Substitutions in a minibinder against a hemerythrin-like protein

The target is a hemerythrin-like domain-containing protein from an Alphaproteobacteria bacterium.

Target sequence: MIDAEHAELVNILNDMTEGYRSKDIGHCKESWQLFCEKLEQHFDSEEKIMASFNYVKEEHNNCHQKILGQTLAVGRDCETLEDWRGCLYQIRDEILSQILRHDLHFAEHLIGIGYNEH

Starting binder: SRPMVKILEELIEDILETIKKQGFYSPTLKEVYDLAKKLKEKIRKNENMSDSEAARIESILKLIMELLKTLE

A model of the two together, with the target as the first chain:
């Protein structure tokens, strides 16, 4: 579920990158709008899953709101292809941050405990 | 398995080198780099990693590499 949501975010970024490479600002904007929608859905899913396991970090949830707000603001201000290039780097960093904080940290934690079977 | 551990170590090394070549232009890249280094050490020490766990980690690492290369 969460892994599928990360893959979806990556696919949208690839779509947006194709729009940029084709010099199609309209495509960039459409992909960005979809990315913001799916990112919000992803954060909602993560927060619910973490809460269901009694694993709630207030700083983590606040970080989600900040990241979503910054992503919305950045795309709203993009007018030129160069603006969209900068936006793509920010979106990639958001996806990396999500993979880092949820998938990679979780994997590192499991291995560090002697893996989880005992 | 031992072959999966080697595959993971090589993929992590590729990620670390890719980040070094791009430079640490954001705090996120530094965090990814540092955690990937930690993960590499722990993978080497894990004698009991199942093929299922290794495949999941490989999938995550491949996604990270794809992201690092998207804007190149």
């Amino acid at each position: 579920m969460i892994d599928a949501e990360h893959a979806e975010l990556v696919n949208i970024l690839n779509d947006m990158t194709e729009g940029y490479r084709s010099k199609d600002i309209g495509h960039c904007k459409e992909s960005w709008q979809l990315f913001c929608e799916k990112l919000e859905q992803h954060f909602d899913s993560e927060e619910k899953i973490m809460a269901s396991f009694n694993y709630v970090k207030e700083e983590h949830n606040n970080c989600h709101q900040k990241i979503l707000g910054q992503t919305l603001a950045v795309g709203r201000d993009c007018e030129t292809l160069e603006d969209w290039r900068g936006c793509l780097y920010q979106i990639r960093d958001e996806i990396l941050s999500q993979i880092l904080r949820h998938d990679l940290h979780f994997a590192e934690h499991l291995i560090g405990i002697g893996y989880n079977e005992h | 398995s031992r072959p999966m551990v080697k595959i993971l170590e090589e993929l992590i090394e590729d990620i670390l080198e890719t980040i070094k070549k791009q430079g640490f232009y954001s705090p996120t890249l530094k965090e990814v780099y540092d955690l990937a280094k930690k993960l590499k050490e722990k993978i080497r020490k894990n004698e009991n990693m199942s093929d299922s766990e290794a495949a999941r980690i490989e999938s995550i690492l491949k996604l990270i590499m794809e992201l690092l290369k998207t804007l190149e």

All structures and binding effects here come from computation rather than measurement.

The first mutant is Y25K+I64Y+E66K+L67F. In binder helix 3, Leu67 rests against target Val10, Arg92, Ile95 and Leu96, while Ile64 and Glu66 make glancing contacts; loop residue Tyr25 has no steady partner. The combination is likely a wash. The binder shifts, bringing Tyr64 and Phe67 onto target Leu100, but packing lost elsewhere may cancel the gain. The starting binder remains the current lead.

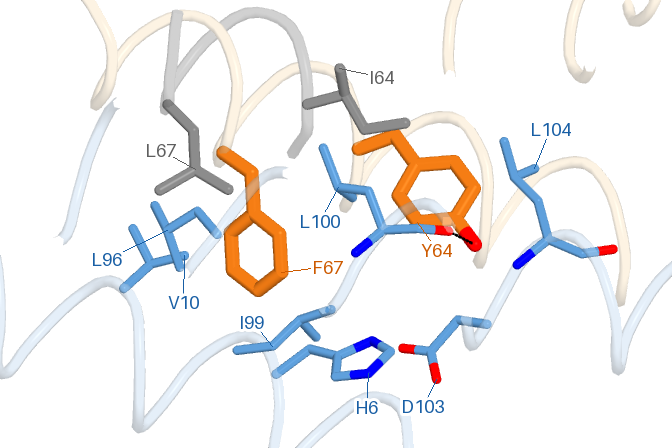
L67F and I64Y (old side chains gray, new orange) with target residues in blue, including His6, Val10, Leu100 and Leu104. Each close-up shows one of several predicted models, with close polar atoms joined by dashes; the text follows the consensus of the predictions, so the two can differ.

K38E+E66K reverses two charges: Lys38 in helix 2 lies against target Glu108, and Glu66 brushes target Val10. Judged against the current lead, the pair confers no change in predicted binding. Glu38 loses contact, plausibly through repulsion, while Lys66 hydrogen-bonds to target Asn11, perhaps compensating.

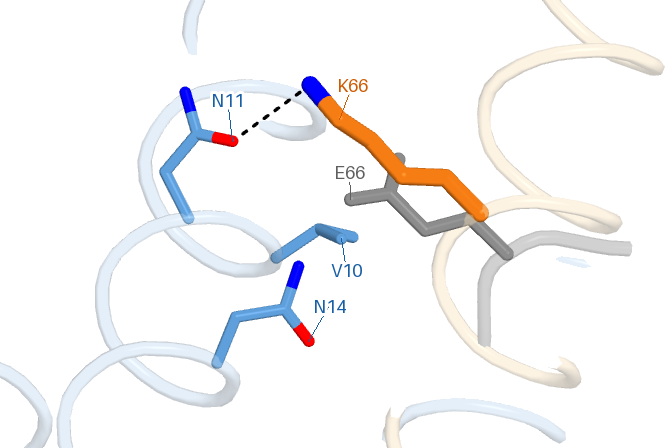
E66K with target Val10, Asn11 and Asn14.

L68M+L71N alters the binder's C-terminal end, where Leu68 grazes target Arg92 and Leu96, and Leu71 sits on target Leu88, Tyr89 and Arg92. On this target, it is a probable wash. Met68 has no steady contact and Asn71 only faint ones, but new contacts in a shifted pose may make up the difference.

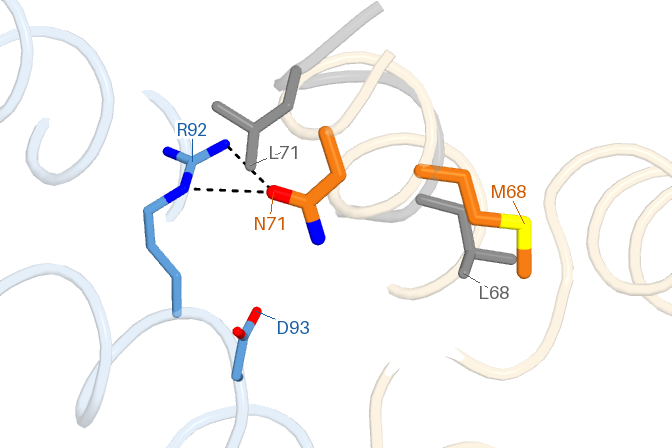
L71N and L68M near target Arg92 and Asp93, with the old binder overlaid on the new pose.

L29D+V32W changes helix 2, where Leu29 skims target Leu96 and Val32 presses on target Leu100. The predicted effect is affinity-reducing. No reliable pose emerges, so contacts cannot explain the result; a charge or a bulky ring may fit poorly against these leucines.

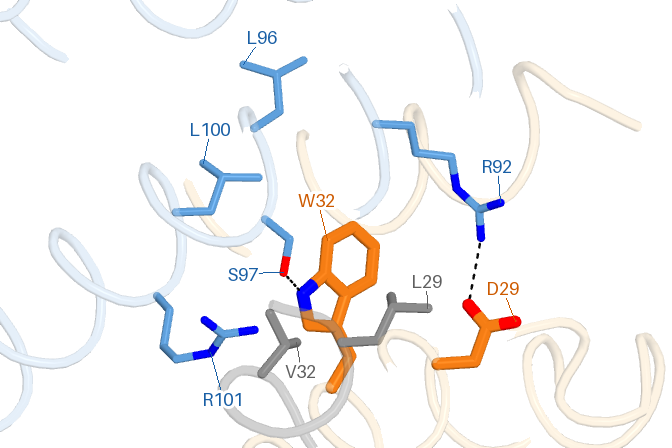
V32W and L29D with target Leu96, Ser97, Leu100 and Arg101.

Y25F+I57D+I60L+E72L replaces Tyr25, terminal Glu72 near target Arg21, and two helix 3 residues: Ile57 on target Ile111, and Ile60 on target Asp103 and Leu104. The interface is expected to become neither stronger nor weaker. Leu60 keeps its partners, Asp57 loses its packing, and Leu72 finds target Thr17, Tyr20, Arg85 and Tyr89. The shifted binder seems to trade one patch for another.

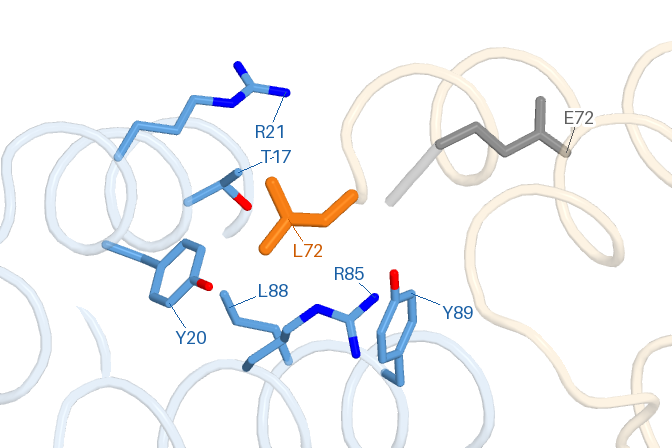
E72L with target Thr17, Tyr20, Arg85 and Tyr89.

K38R exchanges the binder lysine beside target Glu108. It is likely a wash. Arg38 forms a salt bridge with that glutamate, but apparently either positive side chain serves.

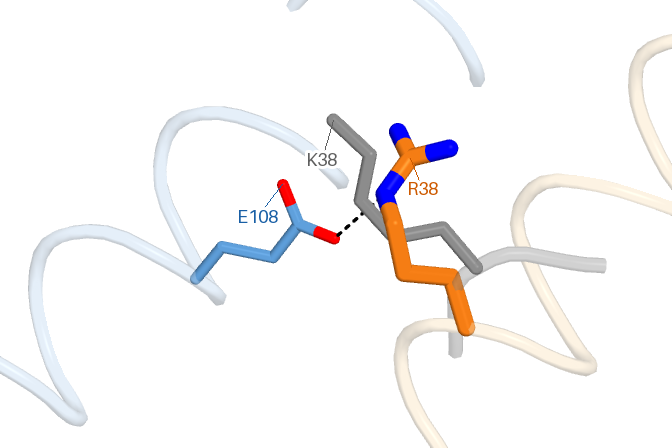
K38R with target Glu108.

Y25V shrinks the binder's unpartnered loop tyrosine. Against the current lead, it leaves computed binding about the same. Val25 also lacks a steady contact, which probably explains the indifference.

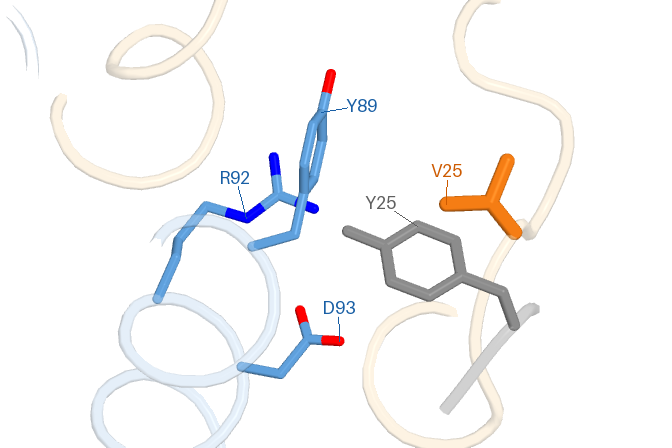
Y25V with target Tyr89, Arg92 and Asp93.

E31Q+E72Q neutralizes Glu31 in helix 2, salt-bridged to target Arg101, and Glu72, which brushes target Arg21. The verdict is a probable wash. Gln72 has no steady partner, while Gln31 hydrogen-bonds to Arg101 in a shifted pose, perhaps standing in for the bridge.

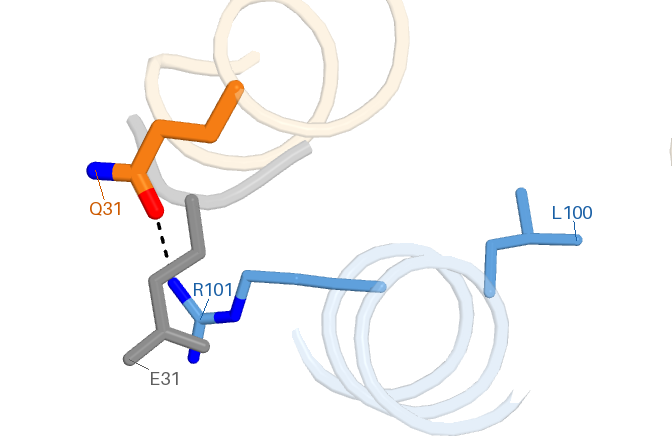
E31Q with target Leu100 and Arg101.

R56M+I64V alters helix 3, where Arg56 grazes target Asp3 and Ile64 skims target Leu96, Ile99 and Leu104. The pair is predicted to be affinity-enhancing and becomes the current lead. Met56 settles against target Ile49 and Leu110, and Val64 against target Leu100 and Leu104. The pose shifts, and binder Thr28 gains a hydrogen bond to target Glu94. A flexible nonpolar chain and a smaller branched one may seat the helix better, though neither can be credited alone.

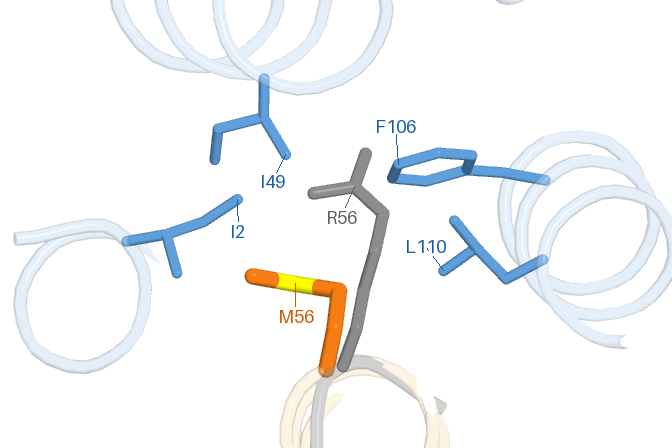
R56M with target Ile49, Phe106 and Leu110, the old binder overlaid on the new pose.

E31A+V32A+E53R+L71A trims Glu31 and Val32, which together hold target Leu100 and Arg101, and Leu71, which lies on target Arg92 and Leu96. Glu53 in helix 3 lightly touches target Phe53. Under these substitutions, the modelled interface becomes weaker. Arg53 gains a salt bridge to target Glu117, but the alanines touch little, and their losses probably outweigh it.

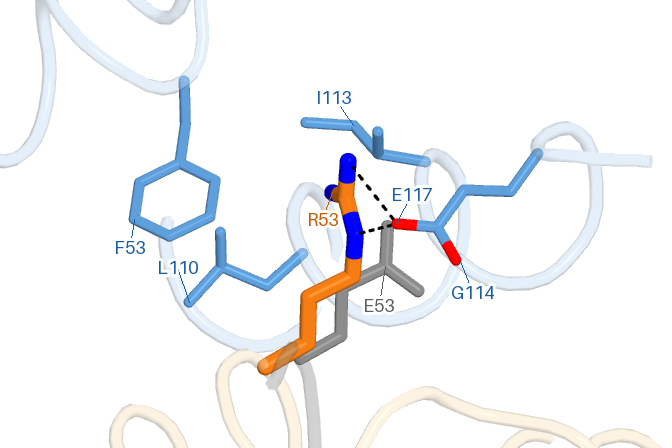
E53R with target Phe53, Ile113, Gly114 and Glu117.

A36S+I43L changes helix 2, where Ala36 brushes target Leu104 and Ile43 leans on target Ile111. It is likely a setback. Leu43 keeps that partner, but Ser36 has none, and the binder shifts, losing its hydrogen bond to target Glu94. Even conservative substitutions can apparently unsettle this helix.

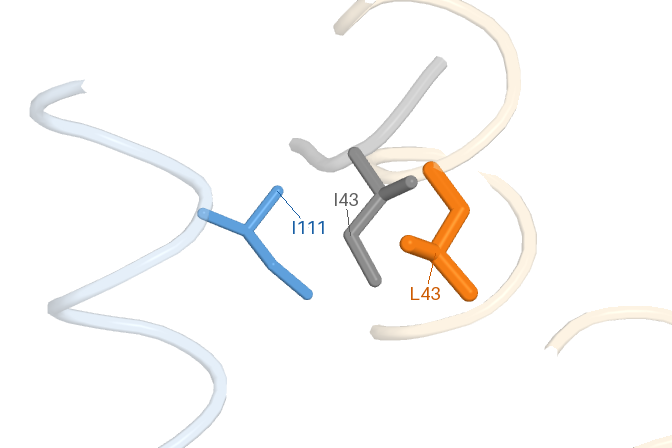
I43L with target Ile111.

K38L+K42H+M49Y+I57Y replaces the helix 2 lysines bridging to target Glu108, loop Met49 near target Ile111, and Ile57 on target Ala107, Leu110 and Ile111. Judged against the current lead, it diminishes predicted binding. The pose moves and none of the new residues holds a contact. Lost charge pairing and ill-fitting rings are both plausible causes.

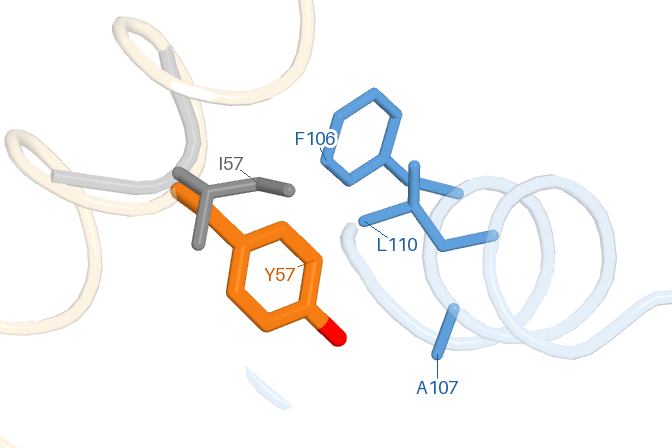
I57Y with target Phe106, Ala107 and Leu110, the old binder overlaid on the new pose.

G23K adds a side chain at a binder loop position with no steady target contact. It is a probable wash. Lys23 finds no partner either, presumably lying too far away.

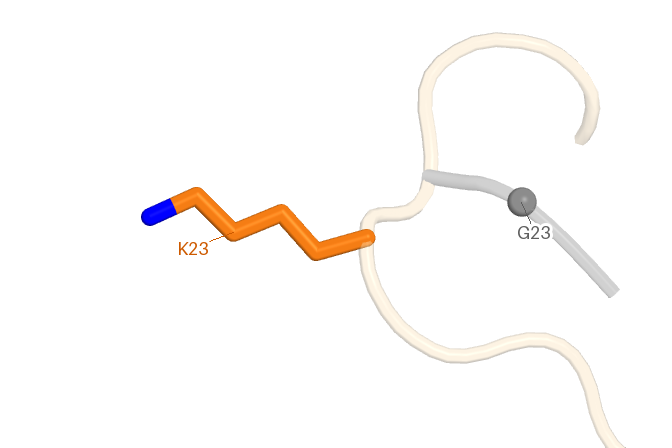
G23K, with the old binder overlaid on the new pose and no target residue near enough to draw.

K42P+N46H+E53D+L63I changes binder Lys42, Asn46, Glu53 and Leu63, which respectively meet target Glu108, Ile111, Phe53 (faintly) and His6. The computed effect is affinity-neutral. Pro42 gives up the salt bridge, while His46 hydrogen-bonds to the target backbone at Ile111 and Tyr115, and Ile63 adds target Ile2 and Asp3. Gains and losses may balance.

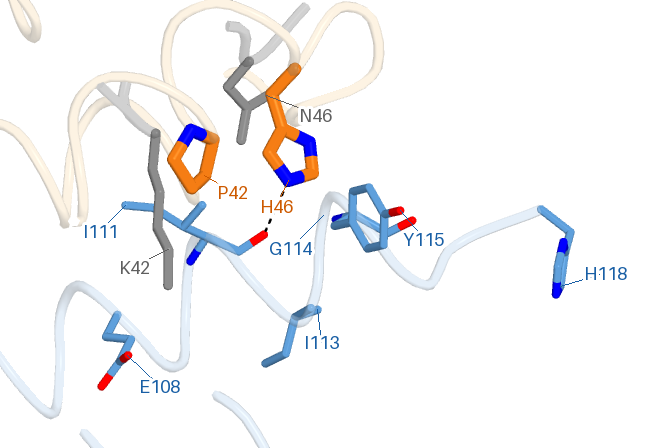
N46H and K42P with target Glu108, Ile111, Gly114 and Tyr115.

L8I+Q22K+S52R+L63N changes two helix 1 residues without steady contacts and two in helix 3: binder Ser52, grazing target Phe53, and Leu63, on target His6. The interface is predicted to become much stronger, making this the current lead. Arg52 lies against target Phe53 and hydrogen-bonds to the target's own Ser52. Asn63 keeps His6, adds target Ile2 and hydrogen-bonds to target Asp3. Since Ile8 and Lys22 remain unengaged, these polar contacts are the likelier cause, although no substitution is isolated.

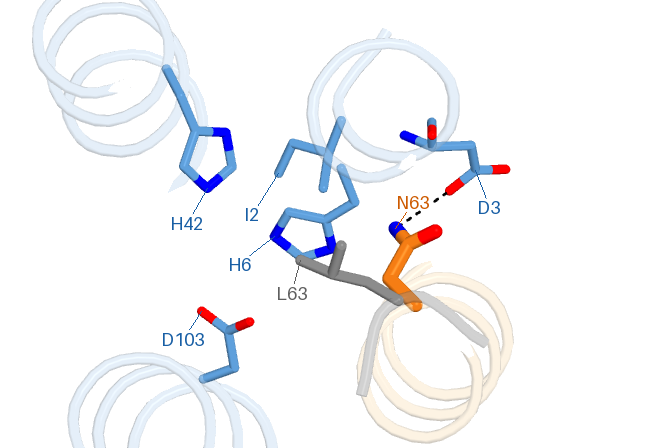
L63N with target Ile2, Asp3 and His6.

L35R puts a charge in helix 2, where Leu35 covers target Leu104 and His105. It is likely a setback. Arg35 abandons that packing for a salt bridge to target Glu108, while binder Lys38 and Lys42 lose theirs. It appears to compete for a partner already served.

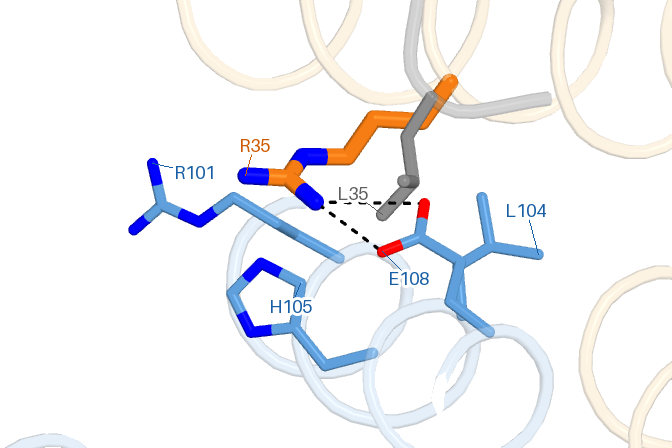
L35R with target Leu104, His105 and Glu108.

T70V swaps a hydroxyl for a methyl late in helix 3, where Thr70 touches target Leu96 and hydrogen-bonds through its backbone to target Arg92. Against the current lead, it improves predicted binding and is kept. Val70 retains the backbone bond and packs against target Val10, which probably suits a nonpolar neighbor. Binder Glu72 also gains a backbone hydrogen bond with Arg92.

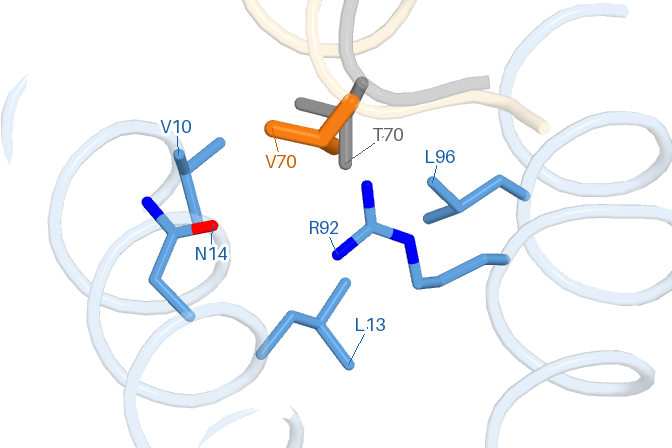
T70V with target Val10, Arg92 and Leu96.

The best design overall carries L8I+Q22K+S52R+R56M+L63N+I64V+T70V and is predicted to bind far better than the start.

Final binder: SRPMVKIIEELIEDILETIKKKGFYSPTLKEVYDLAKKLKEKIRKNENMSDREAAMIESILKNVMELLKVLE

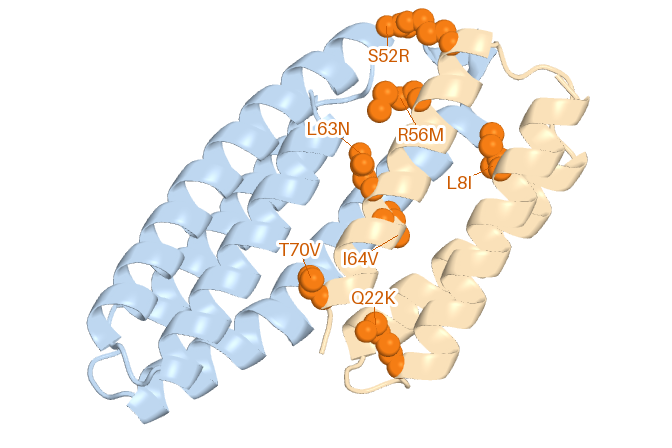
The final complex, with the target pale blue, the binder pale orange and the substituted side chains as orange spheres.

Against this target, the predictions favor a nonpolar face built from binder helices 2 and 3. Binder Val32, Leu35, Leu39 and Val64 cover the patch around target Leu100 and Leu104. Binder Met56, Ile57 and Ile60 meet the surface spanning target Ile49, Phe106, Leu110 and Ile111, and Val70 reaches target Val10. Around this core, the predictions favor matched polar groups: binder Thr28 for target Glu94, glutamate or glutamine at 31 for target Arg101, positive residues at 38 and 42 for target Glu108, Arg52 for target Ser52, and Asn63 beside target Asp3 and His6.

They disfavor arginine at binder position 35. With less certainty, because the substitutions come in groups, they also disfavor large aromatics at 32 and 57, trimming contact residues to alanine, and A36S with I43L. Single substitutions at loop positions 23 and 25 offer little, and a new salt bridge seems not to repay the loss of established packing.